Editing an antibody Fv against a DUF5615 domain-containing protein

The target is a DUF5615 domain-containing protein from Planctomycetaceae.

Target sequence, whose residues take no prefix: MKWLVDAQLPKRLSERLNELGQDSIHTLELPEANRTTDDQISQIADGQNRAVVSKDSDFLDSHLVTGSPKQFLWVKTGNLSNNALLTLFENKLIELESAFQQVDCVELTQADLILHQ

Starting Fv, with heavy (H:) and light (L:) chains each numbered sequentially: VH: DVQLQESGPSLVKPSQTLSLTCSVTGDSVSRRSWSWIRKFPGNRLEYMGYVGREGGTGYNPSLKSRISITRDTSKNQYYLDLNSVTTEDTATYYCANSSLSYWGQGTLVTVSA VL: DIVLTQSPATLSVTPGNSVSLSCRASQSVDVDLHWYQQKSHESPRLLIKAANERMSGIPSRFSGSGSGTDFTLSINSVETEDFGMYFCQQDYTQISTFGGGTKLEIK

The predicted pose of the binder on its target:
Amino acid sequence: MKWLVDAQLPKRLSERLNELGQDSIHTLELPEANRTTDDQISQIADGQNRAVVSKDSDFLDSHLVTGSPKQFLWVKTGNLSNNALLTLFENKLIELESAFQQVDCVELTQADLILHQ
Amino acid sequence: DVQLQESGPSLVKPSQTLSLTCSVTGDSVSRRSWSWIRKFPGNRLEYMGYVGREGGTGYNPSLKSRISITRDTSKNQYYLDLNSVTTEDTATYYCANSSLSYWGQGTLVTVSA
Amino acid sequence: DIVLTQSPATLSVTPGNSVSLSCRASQSVDVDLHWYQQKSHESPRLLIKAANERMSGIPSRFSGSGSGTDFTLSINSVETEDFGMYFCQQDYTQISTFGGGTKLEIK
Repeated sequence: MKWLVDAQLPKRLSERLNELGQDSIHTLELPEANRTTDDQISQIADGQNRAVVSKDSDFLDSHLVTGSPKQFLWVKTGNLSNNALLTLFENKLIELESAFQQVDCVELTQADLILHQ
Repeated sequence: DVQLQESGPSLVKPSQTLSLTCSVTGDSVSRRSWSWIRKFPGNRLEYMGYVGREGGTGYNPSLKSRISITRDTSKNQYYLDLNSVTTEDTATYYCANSSLSYWGQGTLVTVSA
Repeated sequence: DIVLTQSPATLSVTPGNSVSLSCRASQSVDVDLHWYQQKSHESPRLLIKAANERMSGIPSRFSGSGSGTDFTLSINSVETEDFGMYFCQQDYTQISTFGGGTKLEIK
């Protein structure tokens, strides 16, 4: 699956997703890097058919109001260490891919995936 | 196997531009982010910057507007340009992948009149 | 800028003894702290990523620990091939930084 990881999440998450056979880019790889706005992130992601990955609920609001980003993974894991976060994504990756075949917005908690219609 | 190899001049005069090439084999330059690092005399390492998959760059503030990192995906290469060099830019220059797990051999560049 | 301070600057050890190398960050880097070995005339070699994840092919006598600001590289029963420079590196920030290094030398 194709991902665009927001700058508030670690660059190592994007690198781990690529090691696992995914196609992930991190916001720091974009021309404006950490100055890239939420609108720019959504436009790039939609233009490249990527799900936006972020802790920021503003993307959920934009998805619901404007339809952009077209696909959103809302990370609600709380304060995990980077290693714990990466392990969680590794363990949930197959389920995440399956969820995005059914819905365009998925919420990830430490325990569960929540599919949003 | 990913392999990286630096090439370019070993001697550059002060005020000139230092230009280096990194040739990448075993991976596509377009699929990853790539970095330049240098090691000064006295064993001090400095991360210089990167070029990302979408052409975005990040540069060490100590290098300001003197540095440019670019790529040519058709040649599977990426480049370092460092403008207005001084003798303090004498170092061994390395190219590496973004996680710094694969490094080139390094190339010594001396800046001297 | 996140400053990484390595200590000691030089560590003399008899082969067979164990050592610990320290890296302290000026700010928390979570676990985004990595350890490299560099021998004379070689490129740096990644030993430990993310504070404690030993890279494939690295001997088990190398281990890493720590989080936040205080990190340790441990080498149990140092072998003659282990002598050289050791660097820590953080990539928690957009622009990575390196420690000043610890030279491990034969006593």

The structures and binding outcomes here are all predictions, with no experimental measurements behind them.

Given H:S30T/E54M, the starting binder is predicted to bind the target better. In CDR-H2, H:Glu54 rests against Leu30 alone, whereas methionine also reaches Ile25, Ile44 and Gln48. This largely hydrophobic patch probably suits a flexible nonpolar side chain better than a carboxylate. H:Ser33 also gains a hydrogen bond to Glu29. Neither serine nor threonine at H:30 makes a lasting contact, so methionine is the likelier contributor, though the edits are not separated. Both are kept, and this candidate becomes the reference, the best design so far.

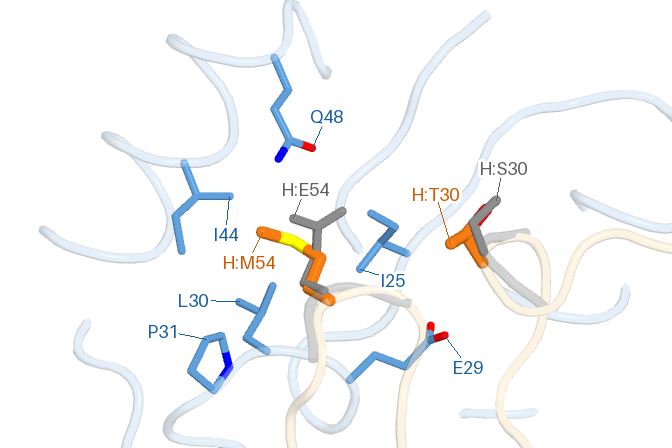
H:S30T/E54M near Ile25, Leu30, Ile44 and Gln48, with old side chains gray, new ones orange and target residues blue. In every panel, a dashed line is a polar contact in that particular model; the discussion ignores those that don't recur across predictions.

The interface with H:S99R is likely worse than that of the reference. H:Ser99 in CDR-H3 has no stable partner, while arginine forms salt bridges with Glu15 and Glu19, and CDR-H2 gains contacts with Glu29. However, H:Ser33 loses its hydrogen bond to Glu29, and L:Glu53 its salt bridge with Arg16. These losses may outweigh the gains, and the edit is dropped.

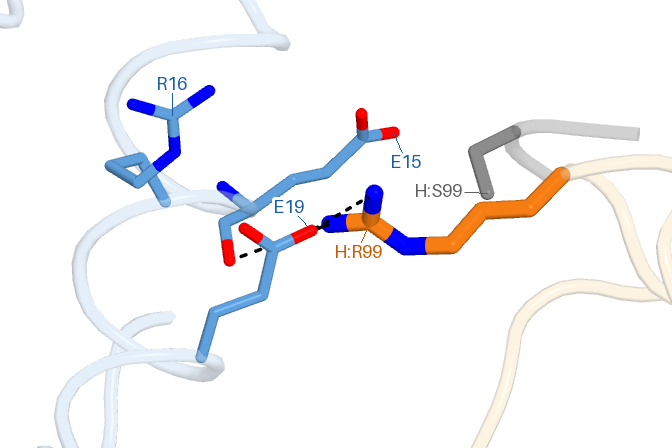
H:S99R beside target residues Glu15, Arg16 and Glu19.

In candidate H:S33Y/L:D30P, predicted binding is greatly diminished. The reference has H:Ser33 hydrogen bonded to Glu29 and L:Asp30 to the backbone of Asn82. The candidate cannot be placed reliably, so its contacts are unknown. Tyrosine may crowd the interface, or proline may remove a useful bond and constrain CDR-L1.

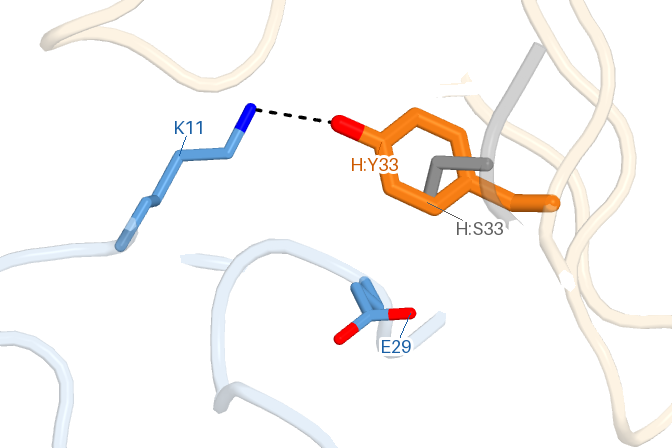
H:S33Y with target residues Lys11 and Glu29.

With L:D30T/D32E, the binder is expected to bind far worse. Both original aspartates hydrogen bond to Asn82, and L:Asp32 also forms a salt bridge with Arg12. No dependable arrangement emerges for the replacements. Glutamate keeps the charge but adds a carbon, so reach may matter, although the threonine could equally be responsible.

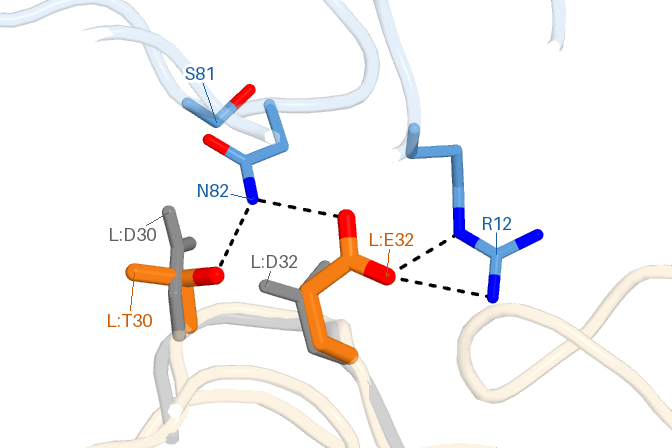
L:D30T/D32E with target residues Arg12, Ser81 and Asn82.

For H:M54R, the modelled interface is far worse than the reference's. Methionine lies against Ile25, Leu30, Ile44 and Gln48, and with arginine the binding position becomes uncertain. Both charged residues seen here, glutamate and arginine, belong to poorer designs, which suggests that the patch favors nonpolar character over mere length.

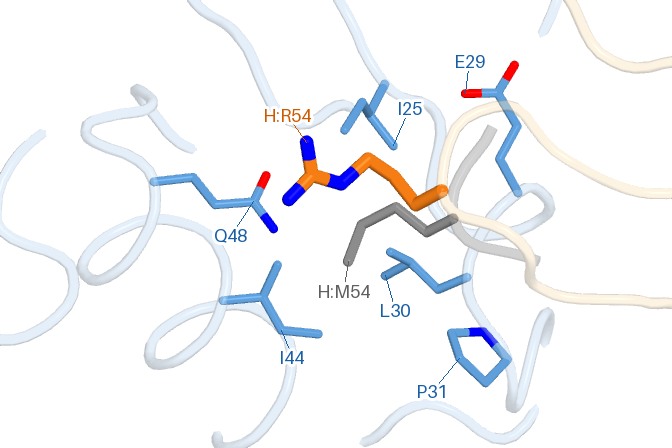
H:M54R among target residues Ile25, Leu30, Ile44 and Gln48.

Candidate H:S33P/S98Y has diminished predicted binding. Proline removes the hydroxyl of H:Ser33, a residue that bonds to Glu29, and tyrosine puts a large ring where H:Ser98 only grazes Glu15. The modelled complex is too uncertain to show which change matters.

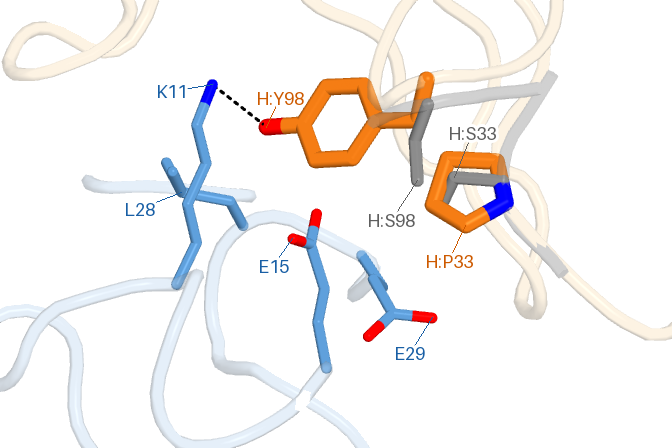
H:S33P/S98Y with target residues Lys11, Glu15, Leu28 and Glu29.

If the binder receives H:G56Y, it is predicted to bind far worse. H:Gly56 makes a backbone-to-backbone hydrogen bond with Glu29, and the tyrosine version finds no convincing fit. Glycine allows close approach and backbone angles that other residues disfavor, and either property may be needed here.

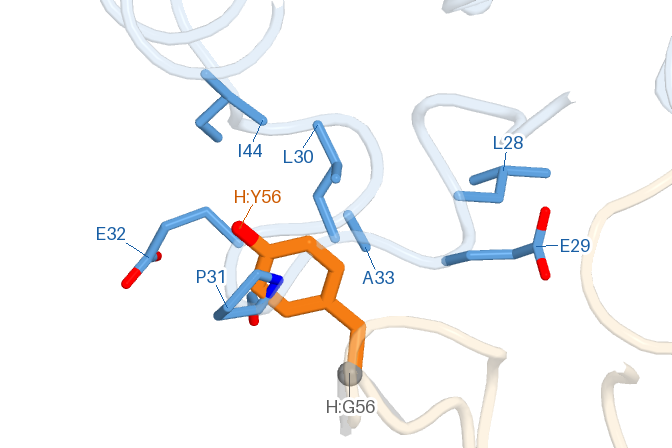
H:G56Y laid onto the reference pose, near target residues Leu28, Glu29, Leu30 and Pro31.

The interface for L:D32S is likely far worse than that of the reference. Serine cannot replace the salt bridge from L:Asp32 to Arg12 and may be too short to reach Asn82. Although the new contacts cannot be trusted, this single edit points to the aspartate as an anchor.

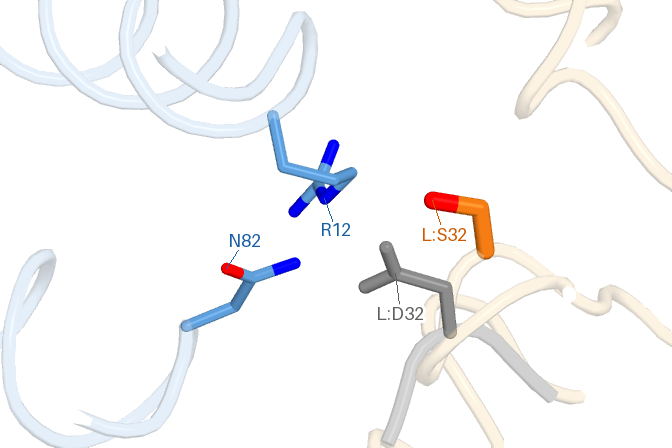
L:D32S beside target residues Arg12 and Asn82.

In candidate H:S99R/L:V31I, expected binding falls sharply. H:Ser99 has no regular contact, and L:Val31 leans on Asn83. Arginine alone was already unfavorable, and the larger isoleucine may add to the cost, but there is no reliable structure to explain how.

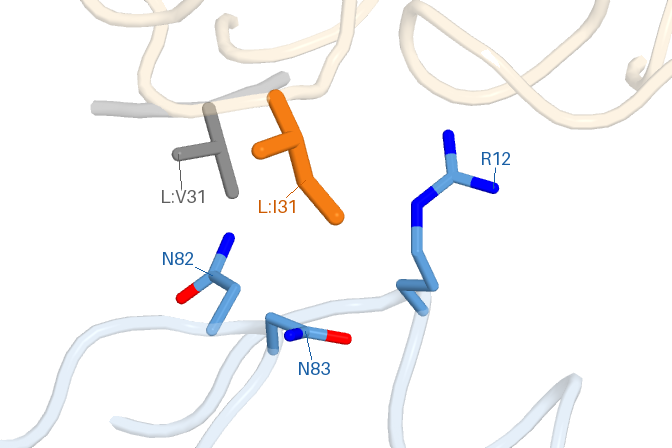
L:V31I with target residues Arg12, Asn82 and Asn83.

Given L:V31M, the binder is expected to bind about as well as before. Methionine rests on Asn83 just as valine does. Extra nonpolar length seems to earn nothing beside this polar residue, and the reference keeps valine.

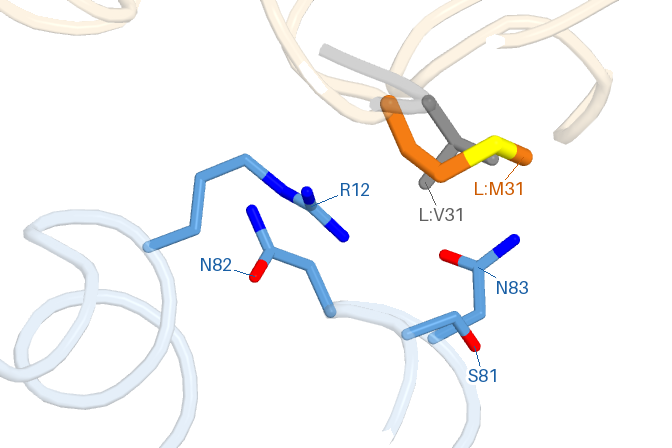
L:V31M near target residues Arg12, Ser81, Asn82 and Asn83.

With H:G56I, the computed interface is far worse than the reference's. The binder has no settled placement, leaving the backbone bond to Glu29 in doubt. A branched aliphatic residue fares as poorly as an aromatic one, suggesting that the site needs the smallness or flexibility of glycine.

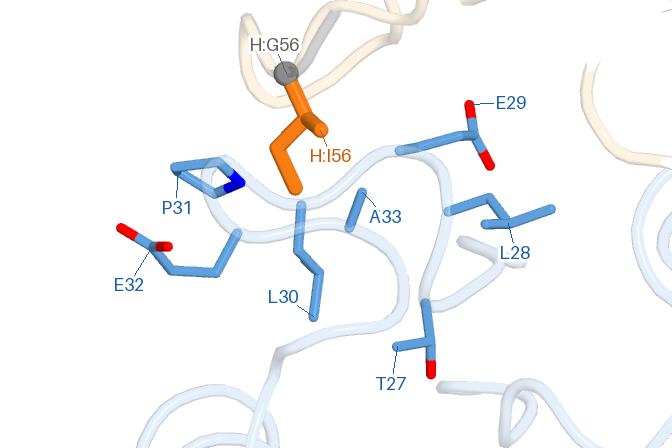
H:G56I laid onto the reference pose, near target residues Leu28, Glu29, Leu30 and Pro31.

Candidate H:R53Q shows greatly diminished predicted binding. H:Arg53 forms a salt bridge with Asp23, hydrogen bonds to the Ser24 backbone and lies along Ile25 and Glu29. Glutamine, shorter and neutral, yields no trustworthy complex. The contacts of arginine apparently outweigh any repulsion from the target's nearby Arg50.

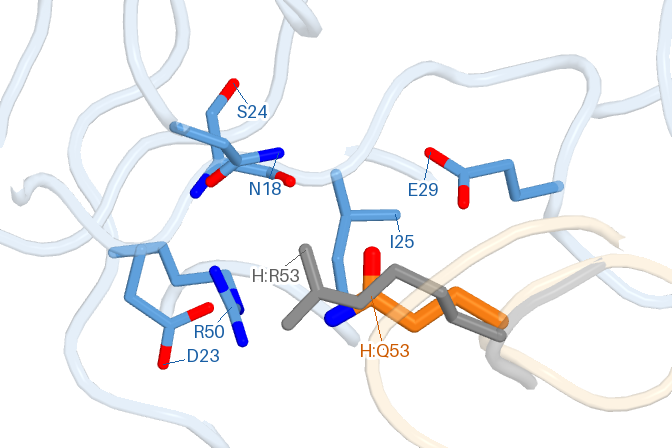
H:R53Q laid onto the reference pose, with target residues Asp23, Ser24, Ile25, Glu29 and Arg50.

With L:A50P, the binder is predicted to bind better. Alanine in CDR-L2 only brushes Arg12, whereas the proline ring sits against it and may also stiffen the loop. Nearby, L:Lys49 trades a salt bridge with Glu19 for one with Glu15. The bond from H:Ser33 to Glu29 disappears, so it seems dispensable. The edit joins H:S30T/E54M in the reference.

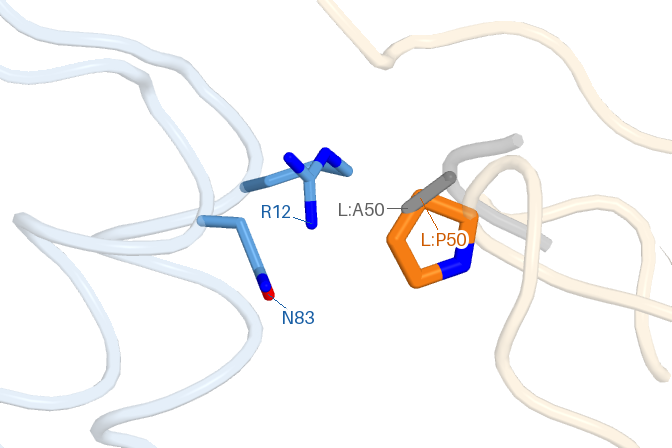
L:A50P beside target residues Arg12 and Asn83.

The interface for H:G56L/S99N is likely far worse than that of the new reference. H:Gly56 holds the backbone bond to Glu29, while H:Ser99 scarcely meets Glu15. The candidate's position on the target is unresolved. Earlier replacements of the glycine make leucine the main suspect, though it is not tested alone.

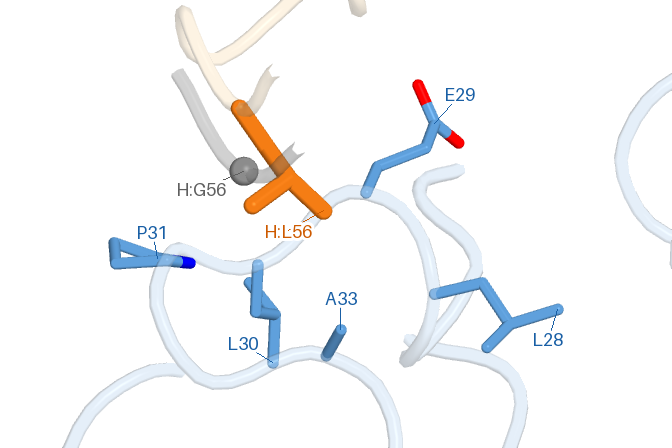
H:G56L with target residues Leu28, Glu29, Leu30, Pro31 and Ala33.

In candidate L:V31D, predicted binding is greatly enhanced. Aspartate keeps valine's packing against Asn83 and adds hydrogen bonds to Ser81 and to both the side chain and backbone of Asn83. A carboxylate can accept bonds that the side chains of valine and isoleucine cannot, and that methionine accepts poorly, which probably explains the gain. New packing also joins L:Pro50 to Asn83, L:Lys49 to Arg12 and H:Met54 to Pro31. The edit is carried into the reference.

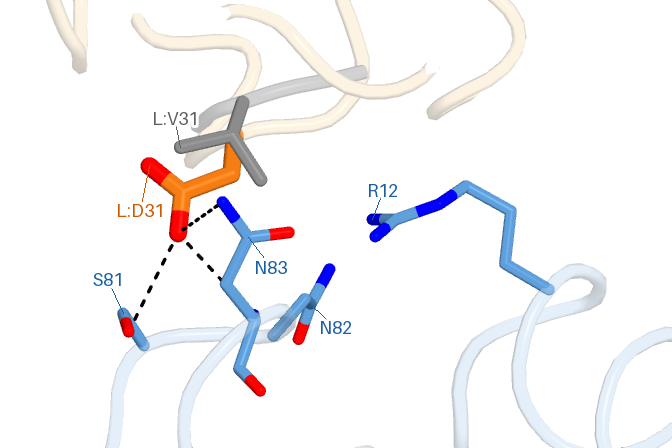
L:V31D near target residues Arg12, Ser81, Asn82 and Asn83.

Given H:Y50N/R53A, the binder is expected to bind far worse. Asparagine loses the hydrogen bond that H:Tyr50 makes to the Leu28 backbone. Alanine still touches Ile25 but gives up the links of H:Arg53 to Asp23, Ser24 and Glu29. Farther away, L:Asp31 loses a bond to Asn83. Scattered gains, such as H:Arg32 against Asn18, apparently do not compensate. The result agrees with H:R53Q but leaves the tyrosine's own share unknown.

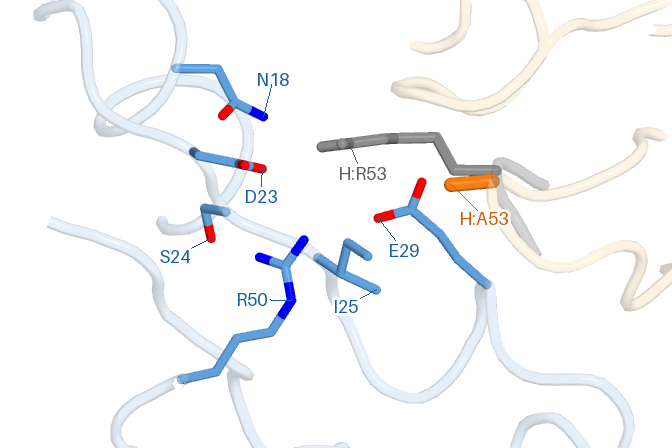
H:R53A with target residues Asn18, Asp23, Ser24, Ile25 and Glu29.

For H:G56W/L:H34M, the predicted interface is far worse than the reference's. Tryptophan contacts Ile25, Leu30 and Pro31, but the binder shifts, the glycine's backbone bond to Glu29 is lost, and H:Arg53 loses its hold on Ile25 and Glu29. Methionine loses the faint contact of L:His34 with Arg12. The light chain gains bonds to Lys11 and Arg12, yet the new contacts seem a poor exchange for the original fit of CDR-H2. The two edits are not separated, and neither is kept.

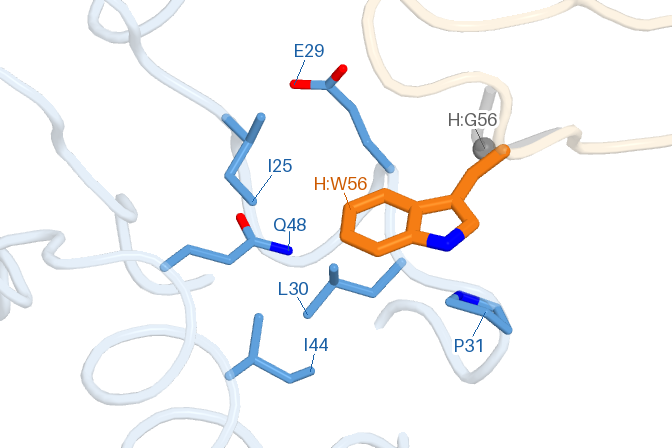
H:G56W near target residues Ile25, Glu29, Leu30 and Pro31, with the old binder laid onto the new pose.

The best design overall carries H:S30T/E54M and L:V31D/A50P. It is predicted to bind far better than the starting Fv, and its interface is modelled with confidence.

Final sequence: VH: DVQLQESGPSLVKPSQTLSLTCSVTGDSVTRRSWSWIRKFPGNRLEYMGYVGRMGGTGYNPSLKSRISITRDTSKNQYYLDLNSVTTEDTATYYCANSSLSYWGQGTLVTVSA VL: DIVLTQSPATLSVTPGNSVSLSCRASQSVDDDLHWYQQKSHESPRLLIKPANERMSGIPSRFSGSGSGTDFTLSINSVETEDFGMYFCQQDYTQISTFGGGTKLEIK

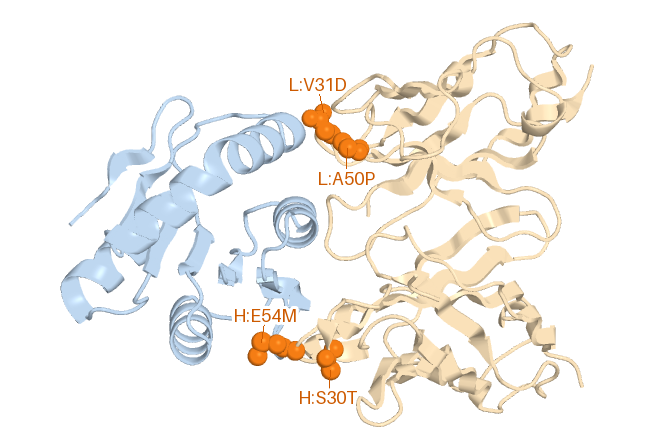
The whole final complex, with the target pale blue, the binder pale orange and side chains that differ from the start as orange spheres.

On the heavy chain, the predictions favor a closely fitted CDR-H2. That means arginine at H:53 for Asp23 and the Ser24 backbone, a flexible nonpolar side chain at H:54 for Ile25, Leu30, Pro31 and Ile44, and glycine at H:56 against the Glu29 backbone. H:Tyr50 adds a hydrogen bond to the Leu28 backbone.

On the light chain, they favor short acidic side chains at L:30, L:31 and L:32, facing Ser81, Asn82, Asn83 and Arg12, with single edits supporting the latter two positions. Proline at L:50 packs against Arg12 and Asn83. The model also pairs L:Lys49 with Glu15, L:Glu53 with Arg16 and the CDR-L3 backbone with Lys11, though no edit tests these.

The predictions argue against bulk at H:56, charge at H:54, arginine at H:99, and shorter neutral replacements for H:Arg53 or L:Asp32. They favor adding chemically matched contacts at lightly engaged positions while leaving these anchors in place.